How could a small helical protein hold a surface that mixed oily patches with charges and exposed backbone? The target, a YcgL domain-containing protein from Idiomarinaceae, posed that problem: covering its hydrophobic side chains risked stripping water from polar neighbors, which would then need new partners.

Target sequence: MLVRILRSPKKADTYLYLPLKAEIDELPEVLQGLFTPEQLVTKLSITPERQLARISGVKLLEHLNTEGYYLQVPPPVVSLLRTPE

Starting minibinder, 72 residues: SMRIVNEFIEKHKRNPPDMLYDVLENEVETGIVPKRDVMGIVEYIENKAKRRGFDPLMMKDIKDAFLRRVFQ

This is the structural model for those sequences.
Amino acid sequence: MLVRILRSPKKADTYLYLPLKAEIDELPEVLQGLFTPEQLVTKLSITPERQLARISGVKLLEHLNTEGYYLQVPPPVVSLLRTPE
Amino acid sequence: SMRIVNEFIEKHKRNPPDMLYDVLENEVETGIVPKRDVMGIVEYIENKAKRRGFDPLMMKDIKDAFLRRVFQ
């Protein structure tokens, strides 16, 4: 499956994965607002065997096939409570 | 080459370091970035992860898995 990754112009480090030919105008209104105007990061070919940094190809394809998108939020920042400054 | 490393950085500098590994892997697969330039870009990504406070254990796992896929 060909997929495109959009970067949010409104929320830092927030990404939306869509099938290449899907339109954002059919998504929940909150997501449309977060990803307008569209900012393309890249296009990827996704197979079940593909490993992405934050998600497996299998799990990503599940999201795309059931919900039509996958929203990736920023990971937790390393807590300063673990390491003294 | 330094030119290819610098072009990757300029094109993708707004993205977080975990996303950059996925972008880089795609650009290796599609021939935009030759394998000989991968480590220069990985150094950039590692420095960015440190500056942005990303979990170093998470980033190490991502980097190691990425390198296994690209060079094996």
């Amino acid at each position: 499956m060909l997929v495109r990754i959009l970067r949010s112009p409104k929320k830092a480090d927030t990404y939306l994965y869509l099938p290449l030919k899907a339109e954002i105008d059919e998504l929940p209104e909150v997501l449309q607002g977060l990803f307008t105007p569209e900012q393309l990061v890249t296009k990827l070919s996704i197979t079940p065997e593909r490993q992405l940094a934050r998600i497996s190809g299998v799990k990503l394809l599940e999201h795309l096939n059931t919900e039509g998108y996958y929203l990736q939020v920023p990971p937790p920042v390393v807590s300063l409570l673990r390491t003294p400054e | 080459s330094m030119r290819i490393v610098n072009e990757f950085i300029e094109k993708h500098k707004r993205n977080p370091p975990d996303m950059l590994y996925d972008v880089l892997e795609n650009e290796v697969e599609t021939g935009i970035v030759p394998k000989r330039d991968v480590m220069g870009i990985v150094e950039y990504i590692e420095n960015k992860a440190k500056r942005r406070g990303f979990d170093p254990l998470m980033m190490k796992d991502i980097k190691d898995a990425f390198l296994r896929r690209v060079f094996q």

The interfaces were generated by a model, and the effects on binding were predicted from them rather than measured.

At the start, the binder's helix 2 and the preceding loop lay against the target's strands, while helix 4 and its preceding loop reached the target loops around A53 and P75.

## Variant 1: R14G+M58F

R14G+M58F was predicted to bind more weakly than the starting design. Binder loop residue R14 had rested against target R7 despite their like charges, and M58 in helix 4 against target P75. The variant could not be placed reliably, and neither mutation could be blamed alone.

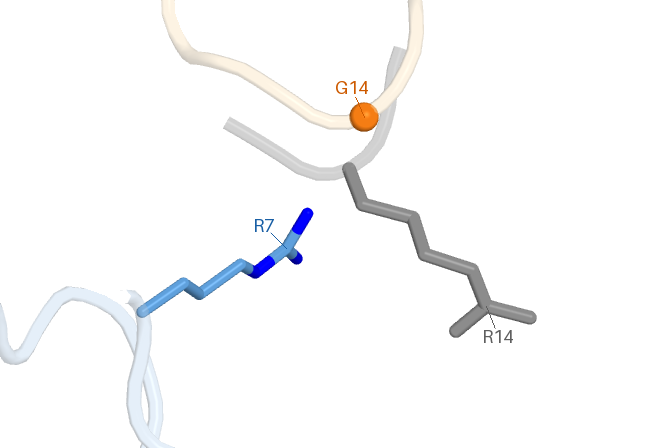
R14G beside target R7, with the old side chain gray, the new residue orange and the target's residues blue. Throughout, dashed lines are the polar contacts of just the one model drawn; only those that persist from model to model count as bonds in the text.

## Variant 2: D18S

With D18S, predicted binding was weaker. In helix 2, D18 had formed a salt bridge with target R54. The variant's placement was uncertain, but a short, neutral serine presumably could not replace that attraction.

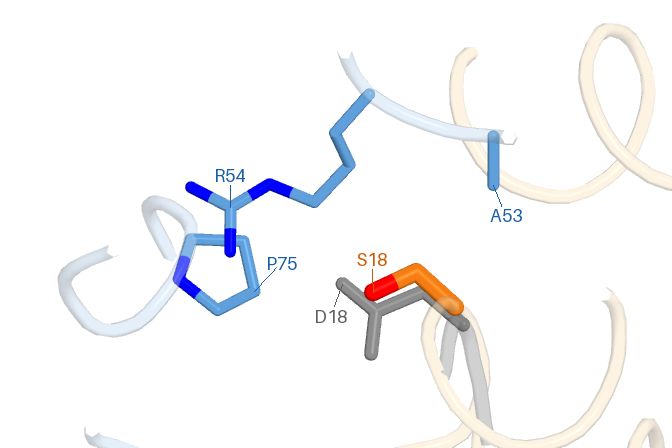
D18S with target A53, R54 and P75.

## Variant 3: D22W

D22W was predicted to bind far more weakly. This helix 2 aspartate had nestled against target L52 and A53, hydrogen-bonding to the A53 backbone. No dependable complex emerged; tryptophan lacks the acceptor oxygens and was probably too bulky.

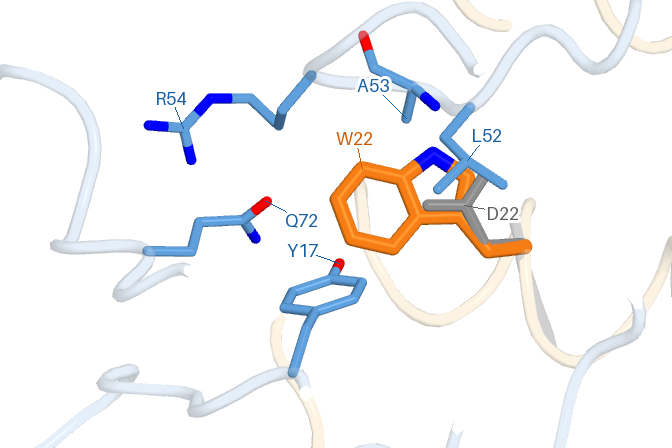
D22W laid onto the earlier design's pose, with target Y17, L52, A53, R54 and Q72.

## Variant 4: V23T

Predicted binding fell steeply with V23T. In helix 2, V23 had only grazed target V41 and T42, and the variant had no clear binding position. Threonine exchanges a methyl for a hydroxyl, which may be costly to bury, but such light contacts hardly explained the loss.

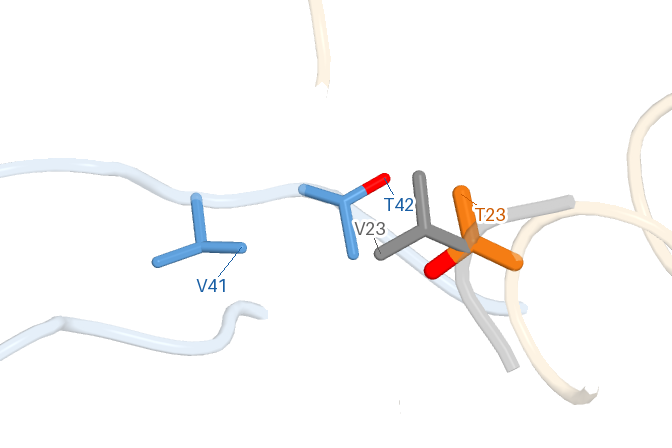
V23T near target V41 and T42.

## Variant 5: H12Y+F54I

H12Y+F54I was predicted to bind more tightly and replaced the starting design as the parent sequence. In helix 1, H12 had made no lasting contact, whereas Y12 brushed target V41 and T42. Loop residue I54 kept the phenylalanine's contact with target P75.

Elsewhere, binder N15 gained a hydrogen bond to target R7, and binder P16 and D18 reached P75. Binder M19 and M58 lost touch with target V41 and P75, respectively. The benefit may have come from this resettling, and could not be assigned to either mutation.

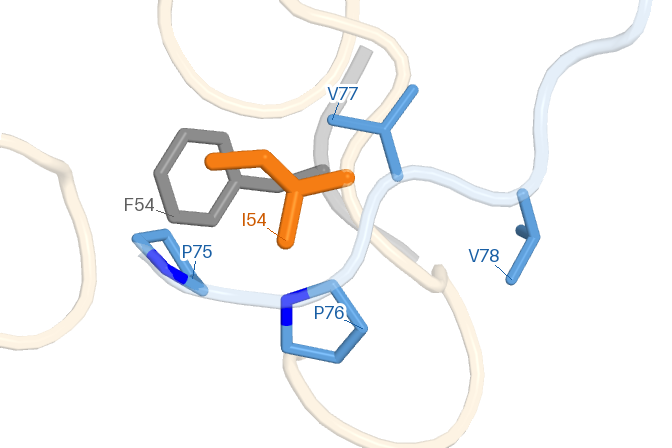
F54I with target P75, P76, V77 and V78.

## Variant 6: D55S

Against the new parent sequence, D55S was predicted to bind much more weakly. Binder loop residue D55 had leaned on target V78 and made a backbone-to-backbone hydrogen bond with target P76. Serine has the same backbone, yet gave no trustworthy placement, so aspartate perhaps helped shape the loop.

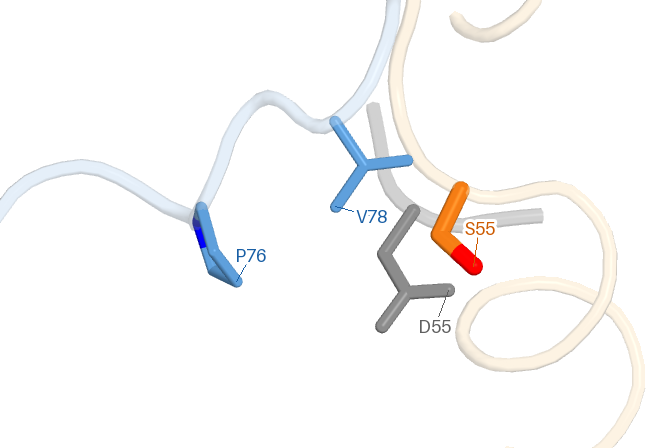
D55S laid onto the earlier design's pose, beside target P76 and V78.

## Variant 7: Y12N

Y12N brought a large drop in predicted binding. Tyrosine's glancing contact with target V41 and T42 disappeared. Binder N15 lost its hydrogen bond to target Y15, and binder P16 left target D13 and P75, although binder N15 and M19 gained contact with V41. The ring may have helped position the adjoining loop.

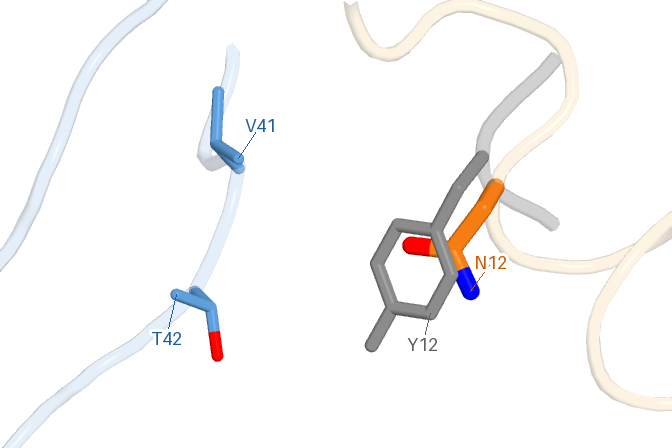
Y12N near target V41 and T42.

## Variant 8: R14G

R14G alone was predicted to bind more tightly and joined the parent sequence. Arginine had held a positive charge near target R7; glycine instead hydrogen-bonded to R7 through its backbone. Binder N15 gave up its own bond to R7, and binder V23 settled against target T42. Relief of repulsion probably helped. That cast suspicion on M58F in the first variant, although the parent sequences differed.

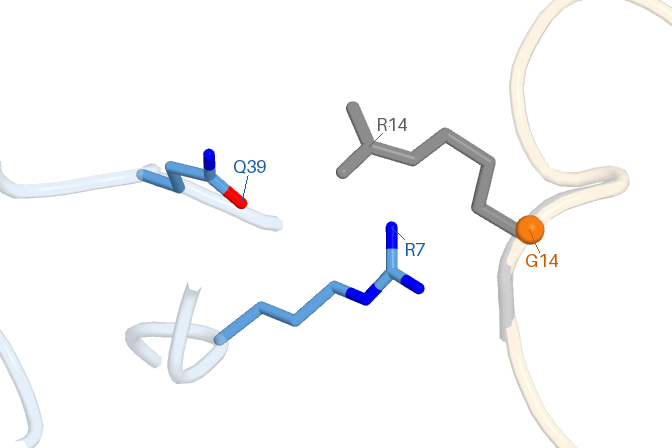
R14G with target R7 and Q39.

## Variant 9: M19Y+E25M

M19Y+E25M, both in helix 2, was predicted to bind far more weakly. M19 had covered target I5, Y15 and V41, while E25 only skimmed target Q51. No convincing complex formed. A rigid tyrosine might not fit where flexible methionine did, but the mutations were not separated.

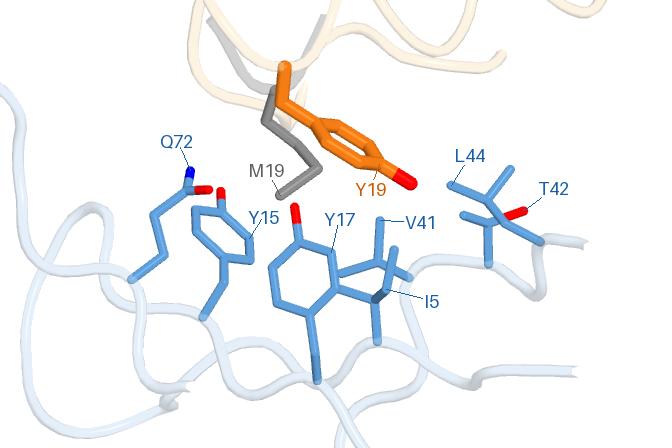
M19Y among target I5, Y15, Y17, V41, T42, L44 and Q72.

## Variant 10: M19N

Much weaker binding was also predicted for M19N. The binder's position became uncertain, and a shorter, polar amide seemed a poor cover for target I5, Y15 and V41. This patch apparently preferred a pliable hydrophobic chain.

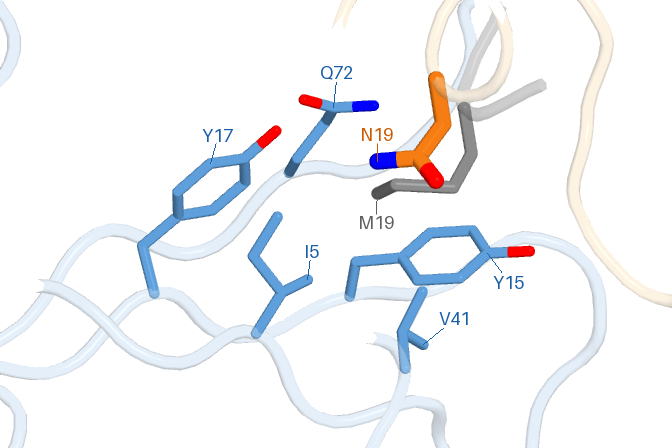
M19N with target I5, Y15, Y17, V41 and Q72.

## Variant 11: D18A+D55Y

For D18A+D55Y, the prediction was far weaker binding. Binder A18 still touched target R54 but lost the salt bridge and the contact with target P75. Binder Y55 kept none of the aspartate's hold on target P76 and V78. The binder shifted: its P16 and I54 left P75, and its G53 lost a backbone hydrogen bond with V78. Either mutation could have contributed.

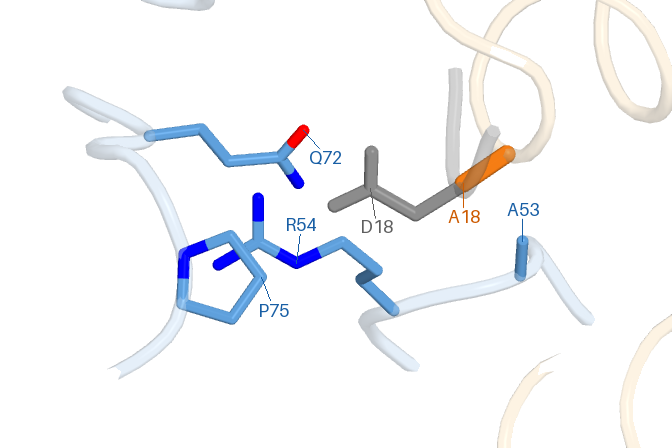
D18A with target A53, R54, Q72 and P75.

## Variant 12: I62T

I62T was predicted to bind much more weakly. From helix 4, I62 had pressed against target A53. The variant could not be positioned with confidence; smaller, more polar threonine was probably a poor partner for alanine's methyl group.

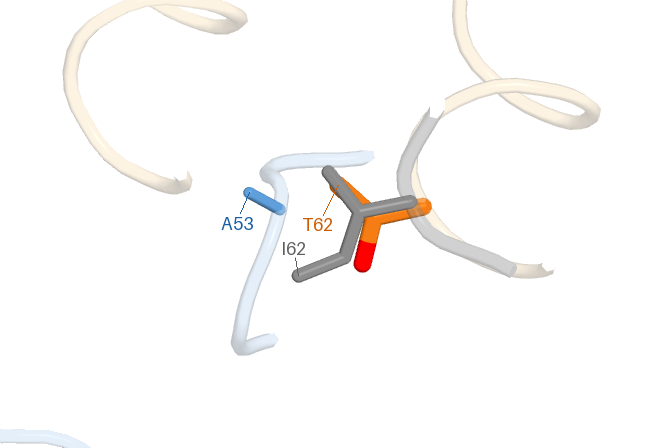
I62T beside target A53.

## Variant 13: G14D+M58L

G14D+M58L weakened predicted binding. Binder D14 traded glycine's backbone hydrogen bond for a salt bridge with target R7. Binder M58 had by now spanned target R54, P75 and P76, but leucine reached only P76. Binder P56 gained contact with target V78, while binder V23 left target T42. The new charge pair apparently did not offset the losses, though neither mutation was tested alone.

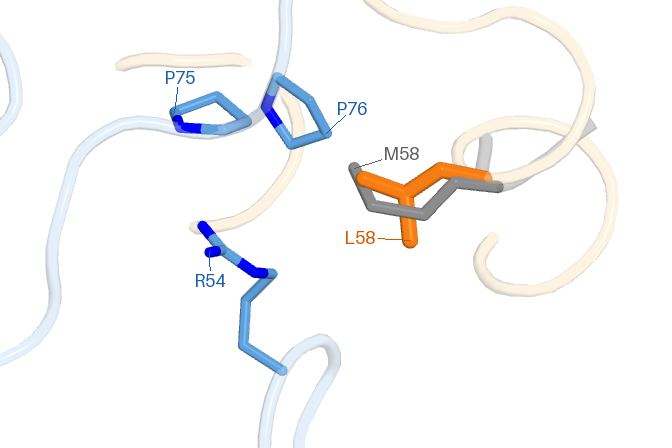
M58L with target R54, P75 and P76.

## Variant 14: V23Y+R69Q

V23Y+R69Q was predicted to bind far more weakly. Binder V23 had sat against target T42, and R69 in helix 4 had lain along target Q51, hydrogen-bonding to its backbone. Without a reliable structure, crowding by tyrosine and glutamine's shorter reach both remained plausible causes.

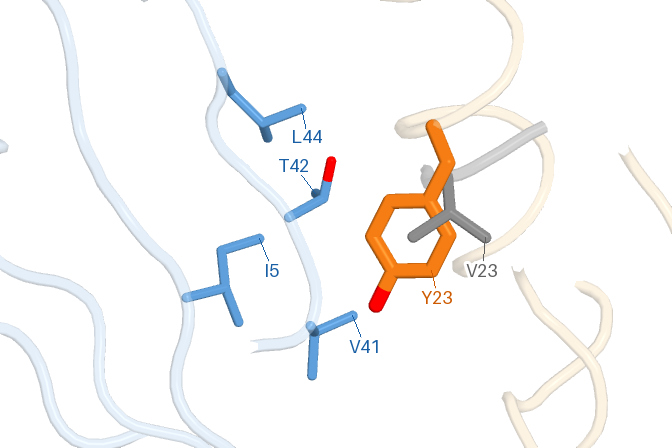
V23Y with target I5, V41, T42 and L44.

## Variant 15: E29L+D55P

Predicted binding dropped sharply with E29L+D55P. In helix 2, leucine reduced E29's salt bridge with target R50 to a faint touch. Binder P55 lost hold of target P76 and V78, perhaps because proline constrains the loop and lacks a backbone NH. The binder moved, its P16 and D18 leaving target P75 and its G53 losing the bond with V78. Each mutation's share was unknown.

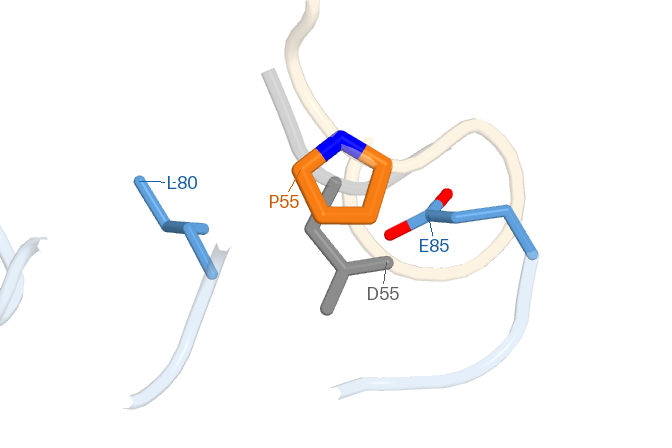
D55P, with the old binder laid onto the new pose and target L80 and E85 drawn.

## Variant 16: R69Y

R69Y was predicted to bind much more weakly. Arginine had contacted target Q51 and bonded to its backbone, whereas tyrosine yielded no credible arrangement. A stiff, neutral ring may have been a poor substitute for a long, charged chain.

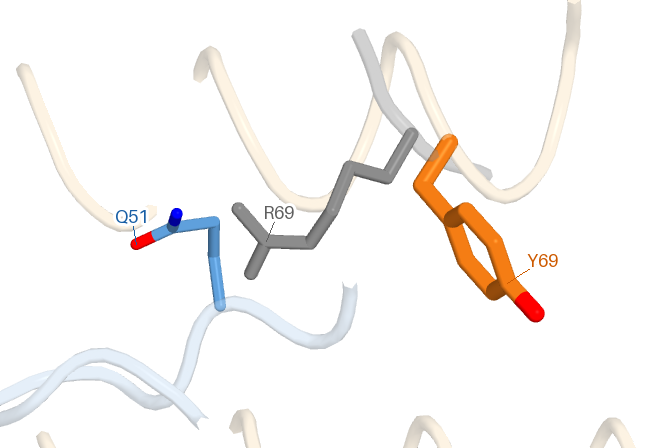
R69Y beside target Q51.

## Variant 17: P16S

P16S was predicted to bind far more tightly and was kept. This binder loop proline had touched target D13, Y15 and P75. Serine retained D13 and Y15 and added a backbone hydrogen bond to Y15, probably because replacing proline freed a backbone NH. Binder M19 also reached target Y17. The gain came even though binder V23 left target T42 and binder R69 lost its hydrogen bond to target Q51.

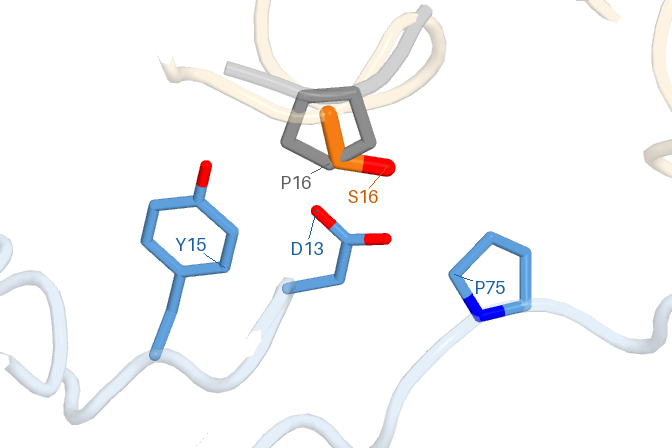
P16S with target D13, Y15 and P75.

## What the target wanted

The best design carried H12Y+R14G+P16S+F54I. It was predicted to bind far more tightly than the start, with a confidently modelled interface.

Final sequence: SMRIVNEFIEKYKGNSPDMLYDVLENEVETGIVPKRDVMGIVEYIENKAKRRGIDPLMMKDIKDAFLRRVFQ

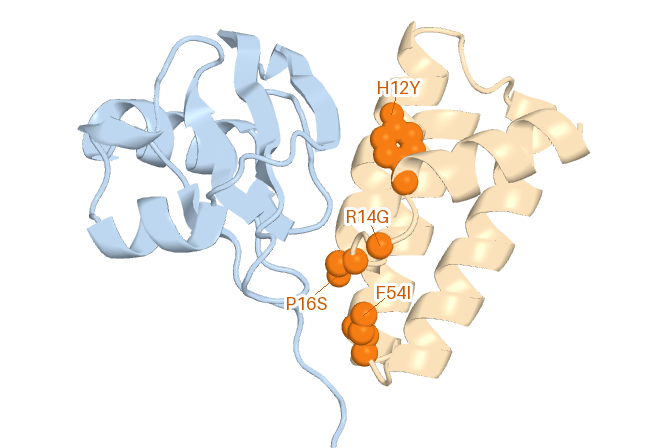
The final complex, with the target pale blue, the binder pale orange and side chains that differ from the start as orange spheres.

The predictions favored a binder loop that offered backbone hydrogen bonds, from G14 to target R7 and from S16 to target Y15, with aromatic Y12 just ahead of it. On helix 2, they favored flexible, hydrophobic M19 over the target's strands, acidic D18 at target R54, compact D22 at the target's A53 backbone, and small, nonpolar V23. Binder E29 paired with target R50, though its contribution was never isolated.

Along the target's P75 to V78 loop, the preferred binder made backbone bonds through G53 and D55 and hydrophobic contacts through I54 and M58. Its helix 4 also supplied nonpolar I62 for target A53 and long-reaching R69 for target Q51.

The predictions argued against polar replacements at binder positions 19, 23 and 62, large rings at 22 and 69, losing the aspartates at 18 and 55, and a positive charge facing target R7.